The target is a DUF6538 domain-containing protein from Enterobacteriaceae.

Target sequence: MRYKPNQYLICDSYGNYYLRITLPVYMQPFFEGKRTFVRSLHTSNLRVARRKRDQIADEYHCLRESVAPVNSTIENTLELLRSKAKYAKTATRMQDTASSCPSLLKILEIYLTINSTKKKPATLAKARKAVEMFLSYRKKPDIALQDVSRTTVTGWIEHMQKTLSQQSIANYISPMAQLWELASSRYHDVR

Starting minibinder: SMEELMDMLEMAQKQGDAKGMKETTERMVEAAEDEDDKERLRPLLEMAKINHRPQQRFLKLMGQ

Computed backbone of the complex, before any changes:
């Protein structure tokens, strides 16, 4: 027996049969937000009412079984996509209000966090030192990446050539290039 | 925008609009800039394509 004899059935005082389904919360949106689905079966004959009930209940259970996996997948997917968008907004706001391009110190912080267990401490220390030297050259506590041009970088290299070997310059250029690569992969406005 | 499409998908879910869920998910796949996001969305799209048929059958049975 697929259903109990009177499952989903009610009868009014005139002998007319109705279908009545109490809806779980996740099904209620499919029924205009109602907690209960009620429809006339247009019959006063119990056997006819049960036949109509079986047909409708079969389709209701088919719908119900298809909804739960889709709803769970939607909720998980939206959570992931919104979490990703929220992270991107947070990274942008930590730069400055006028740009989706990060500051140099901000991208350094991200780089150090991401690579804290993936790269040797000496490598991370070189990245810090390179940024420190560049900001000292620019005489600024921080600088937006959008304000750094090829001319700025060329000037910095020429400045370093006055006192440093080519190997030392390469050691500071490499981590700076990695910071720009990281920034360009994470931020739309970074060249 | 993807943010607008995500809001539309959530609304379709809250309204029980299986057709809207399918159509919005299709637009989200097309709008996604990242292949990883596209790959996350493709299984959802396939489920949404399958899911709206039971709703249509139920509505037809109830005379709607």
């Amino acid at each position: 027996m697929r259903y109990k004899p009177n499952q989903y059935l009610i009868c009014d005082s005139y002998g007319n049969y109705y279908l009545r389904i109490t809806l779980p919360v996740y099904m209620q949106p499919f029924f205009e937000g109602k907690r209960t689905f009620v429809r006339s079966l247009h019959t006063s004959n119990l056997r006819v009412a049960r036949r109509k009930r079986d047909q409708i209940a079969d389709e209701y259970h088919c719908l119900r079984e298809s909804v739960a996996p889709v709803n769970s997948t939607i909720e998980n997917t939206l959570e992931l996509l919104r979490s990703k968008a929220k992270y991107a907004k947070t990274a942008t706001r930590m730069q400055d209000t006028a740009s989706s391009c990060p500051s140099l110190l901000k991208i350094l912080e991200i780089y150090l966090t991401i690579n804290s267990t993936k790269k040797k401490p000496a490598t991370l220390a070189k990245a810090r030192k390179a940024v420190e030297m560049f900001l000292s050259y620019r005489k600024k506590p921080d600088i937006a990446l959008q304000d750094v041009s090829r001319t700025t970088v060329t000037g910095w290299i020429e400045h370093m050539q006055k006192t440093l070997s080519q190997q030392s310059i390469a050691n500071y250029i490499s981590p700076m290039a990695q910071l720009w690569e990281l920034a360009s992969s994470r931020y739309h406005d970074v060249r | 925008s993807m943010e607008e499409l995500m809001d539309m998908l959530e609304m379709a879910q809250k309204q029980g609009d299986a057709k809207g869920m399918k159509e919005t998910t299709e637009r989200m796949v097309e709008a996604a800039e990242d292949e990883d996001d596209k790959e996350r969305l493709r299984p959802l799209l396939e489920m949404a394509k399958i899911n709206h048929r039971p709703q249509q059958r139920f509505l037809k049975l109830m005379g709607q």

Nothing here has been measured: every structure and every effect on binding is a computed prediction.

The binder's Asn51 hydrogen-bonds to target Ser66 and touches Val70, while its Gln55 rests against target Phe30. Is a variant with Asn51→Ala and Gln55→Val better, worse or the same? About the same, by prediction, so the starting design remains the baseline. The binder shifts, bringing both new side chains onto target Phe30 and Val55 onto Phe31 as well. These greasy contacts may offset the lost hydrogen bonds.

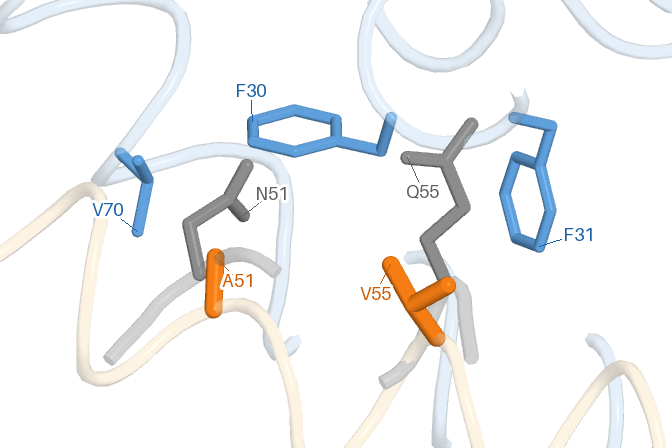
Asn51→Ala and Gln55→Val beside target Phe30, Phe31 and Val70, with old side chains in gray, new ones in orange and target residues in blue. Only one of the repeated predictions is pictured each time, with dashes for its possible hydrogen bonds; some don't hold up in repeat predictions, and the text doesn't count them.

What do Arg40→Tyr and Leu61→Lys mean for binding, given that Arg40 touches target Leu80 and Leu61 lies against target Gln55, Ile56 and Glu59? Predicted binding is reduced, and no reliable pose emerges. A charge beside the target's hydrophobic Ile56 could be costly, but the two mutations cannot be judged separately.

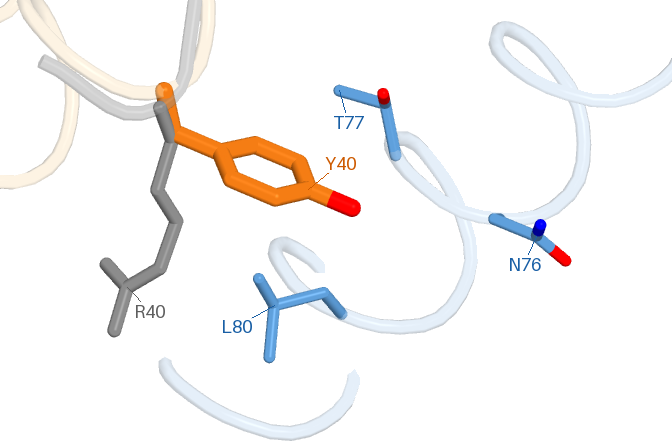
Arg40→Tyr with target Asn76, Thr77 and Leu80.

Arg57, in the binder's third helix, forms a salt bridge with target Glu59. Is Arg57→Gly expected to increase affinity? No, a decrease is expected, and the binder's placement becomes uncertain. Glycine cannot make that bridge, and its flexibility probably weakens the helix too.

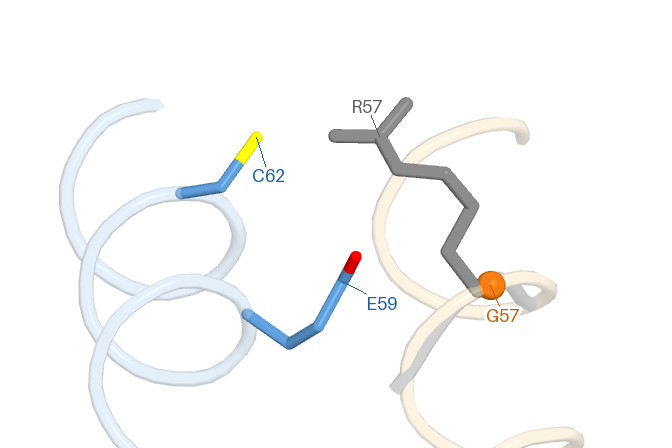
Arg57→Gly with target Glu59 and Cys62.

Does Arg40→Met, at the third helix's contact with target Leu80, improve, impair or maintain binding? It likely improves it, and this variant becomes the baseline. Methionine reaches both Leu80 and Leu81 on the target, suggesting that a flexible, uncharged chain suits this leucine pair. Elsewhere, binder Met21 gains a contact with target Phe30, and binder Gln13 moves its hydrogen bond from target Glu75 to Asn71.

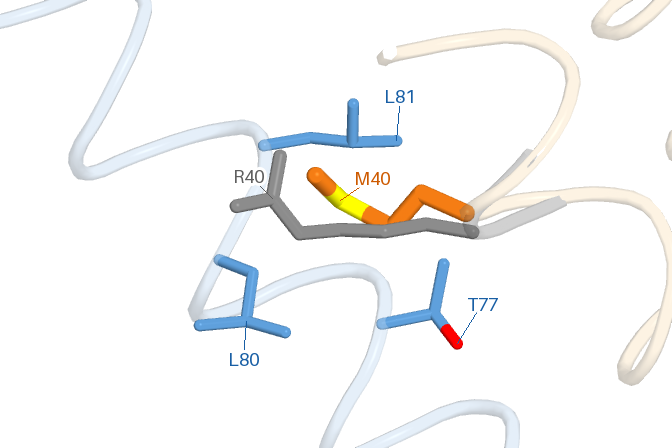
Arg40→Met with target Thr77, Leu80 and Leu81.

Met6, in the binder's first helix, nestles against target Leu78, Leu81 and Arg82. If we introduce Met6→Glu, does binding go down? Yes, it is predicted to drop sharply, leaving no dependable pose. In this background, a possible pairing with the arginine apparently does not repay putting a charge beside two leucines.

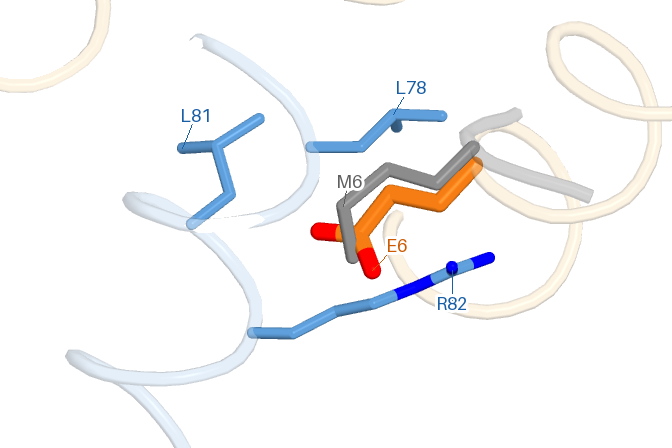
Met6→Glu with target Leu78, Leu81 and Arg82.

Is Gln55→Tyr, which enlarges a binder side chain touching target Phe30, better, worse or the same as the baseline? Far worse, according to the prediction. An aromatic ring seems a natural partner for phenylalanine, and without a trustworthy structure there are no contacts to explain the loss.

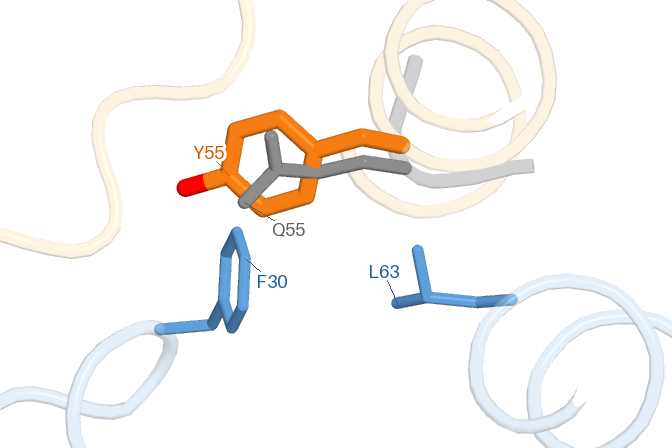
Gln55→Tyr with target Phe30 and Leu63.

The next variant combines Leu9→Asn, Gln13→Leu, Glu33→Lys and Leu61→Met. Leu9 touches target Ile74 and Leu78, Gln13 hydrogen-bonds to target Asn71, Glu33 sits in a loop without a steady partner, and Leu61 covers the area around target Ile56. What is the consequence for binding? A large predicted reduction, with no settled pose. Losing both a hydrophobic contact and a hydrogen bond from the first helix is a plausible cause, though no single mutation can be blamed.

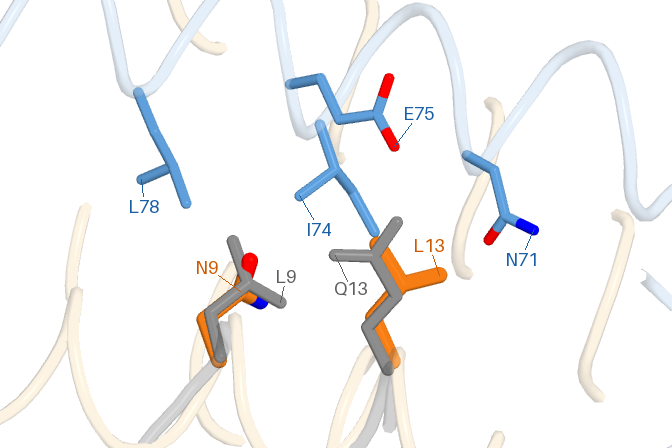
Gln13→Leu and Leu9→Asn, overlaid on the baseline pose, with target Asn71, Ile74, Glu75 and Leu78.

Should Met6→Arg, Leu9→Phe, Leu41→Val and Arg57→Phe together raise affinity? Met6 and Leu9 share target Leu78, Leu41 only grazes target Thr77 and Leu81, and Arg57 pairs with target Glu59. The answer is no: a large decrease is expected, and the binder cannot be placed with confidence. Removing that salt bridge and adding a positive charge near target Arg82 may both contribute.

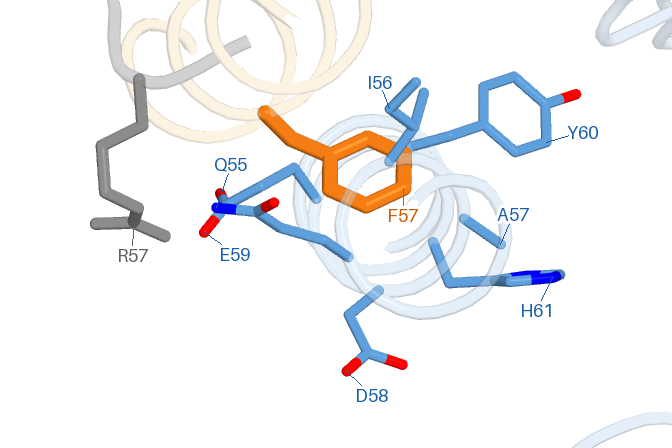
Arg57→Phe, overlaid on the baseline pose, with the target stretch from Gln55 to His61.

Now Met6→Glu, at the contact with target Leu78, Leu81 and Arg82, comes with Ala48→Val, where alanine just brushes target Val70. Does the pair improve, impair or maintain binding? It likely impairs it. Glu6 keeps both leucine contacts and forms a salt bridge with target Arg82, but binder Gln13 loses its hydrogen bond to target Asn71. Val48 seems to soften the loss seen with Glu6 alone, though its still marginal contact does not explain how.

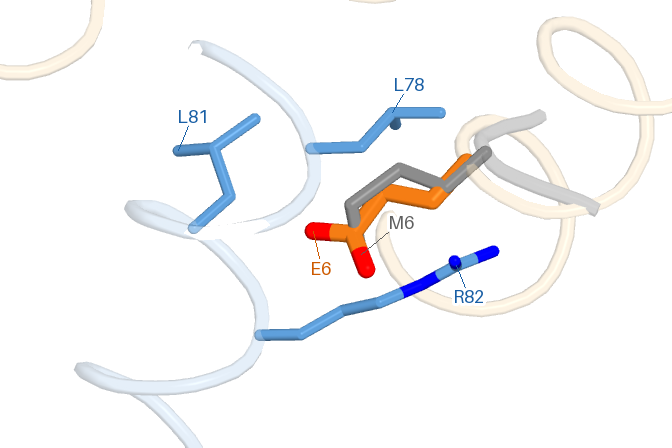
Met6→Glu with target Leu78, Leu81 and Arg82.

The binder's Leu44 sits mid-interface against target Thr73, Ile74 and Thr77. Does binding go down with Leu44→Lys? Yes, the prediction is a steep drop, with no reliable docking. Lysine would probably bury its charge on a patch with no acidic residue to balance it.

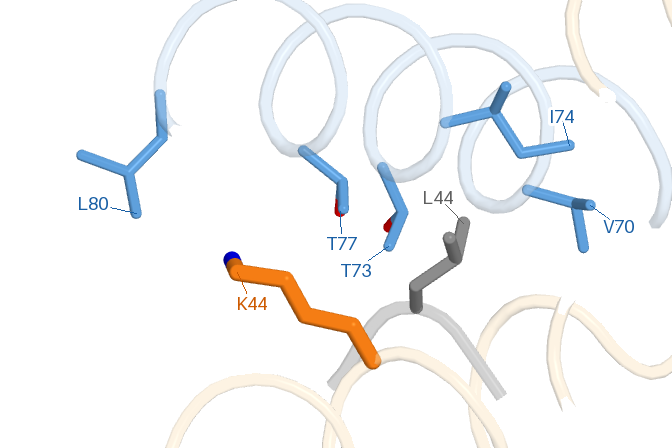
Leu44→Lys with target Val70, Thr73, Ile74, Thr77 and Leu80.

Asp34, in a binder loop, and Asp37, early in the third helix, both form salt bridges with target Lys84. Is Asp34→Ser with Asp37→Leu better, worse or the same? Worse, as modelled. Ser34 finds no steady partner, and Leu37 merely keeps the contact with target Leu81 that aspartate already made. The lost charge pairing is the likely cost.

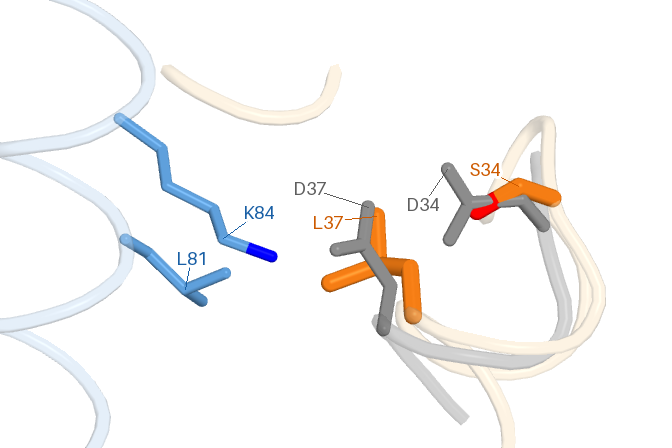
Asp37→Leu and Asp34→Ser with target Leu81 and Lys84.

Consider Glu10→Asp, Ala32→Leu, Gln55→Ile and Leu61→Met together. On the binder, Glu10 pairs with target Arg82, loop residue Ala32 has no lasting contact, Gln55 meets target Phe30, and Leu61 lies over target Ile56. What happens to binding? It is predicted to be greatly reduced, and the pose is unresolved. The shorter aspartate may struggle to reach the arginine, and branched isoleucine may fit poorly, but the causes remain entangled.

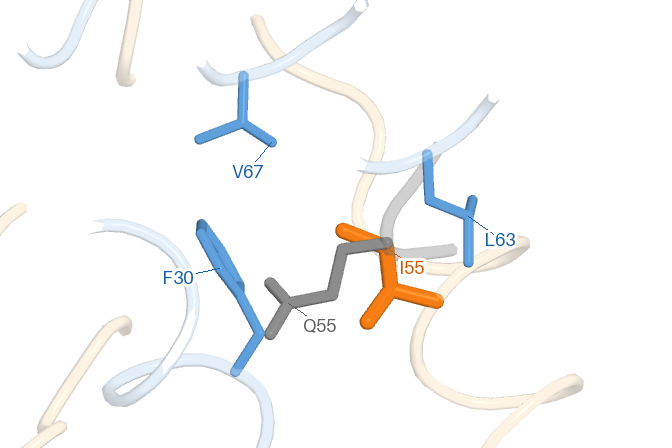
Gln55→Ile with target Phe30, Leu63 and Val67.

Is Met6→Glu with Pro54→Ala expected to increase affinity, when Met6 touches target Leu78, Leu81 and Arg82, and Pro54 touches target Cys62 and Leu63? Yes, a large increase is expected, and both mutations join Met40 in the baseline. Glu6 lies along the two leucines and bridges to target Arg82, while Ala54 keeps target Leu63. Binder Phe58 also picks up target Leu63, and Met40 reaches target Thr77.

Only Pro54→Ala separates this variant from the much poorer Met6→Glu alone. Proline lacks the backbone hydrogen that helices use for bonding, so alanine may let the third helix seat better. Whether Glu6 itself helps here is unknown.

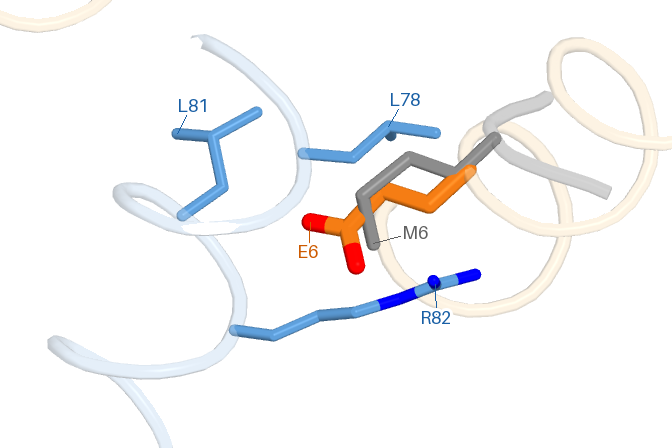
Met6→Glu with target Leu78, Leu81 and Arg82.

Binder Glu6 and Glu10 now both pair with target Arg82, Leu44 covers target Thr73, Ile74 and Thr77, and Leu61 lies over target Ile56. If we introduce Glu6→Arg, Glu10→Arg, Leu44→Gly and Leu61→Met, does binding improve, suffer or hold? It likely suffers. Both arginines touch target Leu78, but the bridges to Arg82 vanish, including one from binder Asp7. Gly44 hardly reaches the target, whereas Met61 keeps leucine's partners, so the charge reversals and lost packing are the likelier causes.

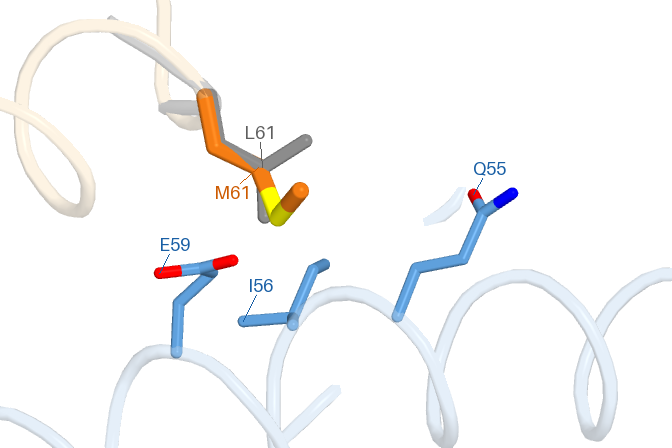
Leu61→Met with target Gln55, Ile56 and Glu59.

Take Ala48→Val, Asn51→Leu, Gln55→Tyr and Leu61→Ala. In the baseline, Ala48 skims target Val70, Asn51 hydrogen-bonds to target Ser66 while touching Phe30 and Val70, Gln55 grazes target Phe30 and Leu63, and Leu61 meets target Gln55, Ile56 and Glu59. Does binding go down? No, it is predicted to go up, and all four mutations are kept.

Leu51 spreads across target Phe30, Leu63, Ser66, Val67 and Val70, and Tyr55 settles against target Phe30 and Leu63. Val48 stays peripheral, while Ala61 retains target Ile56 and Glu59. Fuller coverage of the hydrophobic patch plausibly explains the gain, though no mutation is isolated. Tyr55 fares badly alone on an earlier baseline, so its fit probably depends on neighbours such as Leu51 and Ala54.

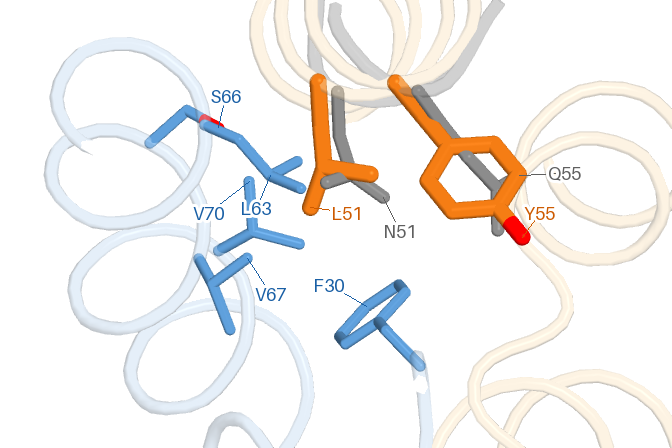
Asn51→Leu and Gln55→Tyr with target Phe30, Leu63, Ser66, Val67 and Val70.

That variant is the best overall, with a confidently modelled interface and far better predicted binding than the start. It carries Met6→Glu, Arg40→Met, Ala48→Val, Asn51→Leu, Pro54→Ala, Gln55→Tyr and Leu61→Ala.

Final sequence: SMEELEDMLEMAQKQGDAKGMKETTERMVEAAEDEDDKEMLRPLLEMVKILHRAYQRFLKAMGQ

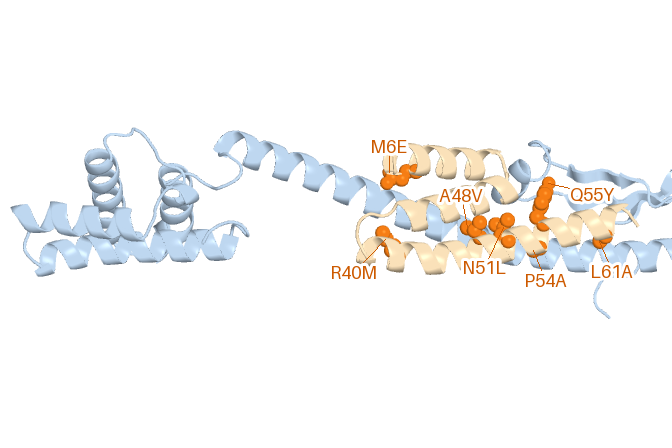
The final complex, with the target in pale blue, the binder in pale orange and side chains that differ from the start as orange spheres.

For this target, the predictions favor a long helix with a hydrophobic face. Binder Met40 covers target Leu80 and Leu81, Leu44 and Met47 cover the target surface from Pro69 to Thr77, Leu51 and Tyr55 meet target Phe30 and Leu63, and Phe58 and Met62 meet target Phe37 and Ile56. Around that face they favor matched polar groups: acids at binder positions 7 and 10 for target Arg82, acids at 34 and 37 for target Lys84, glutamine at 13 for target Asn71, and arginine at 57 for target Glu59.

They disfavor lysine at binder position 44, glycine at 57, and variants that strip away those salt bridges. Alanine is preferred to proline at 54, at least alongside Glu6. Glu6 and Tyr55 appear in improved designs only when Ala54 is present, so the predictions argue against adding either on its own.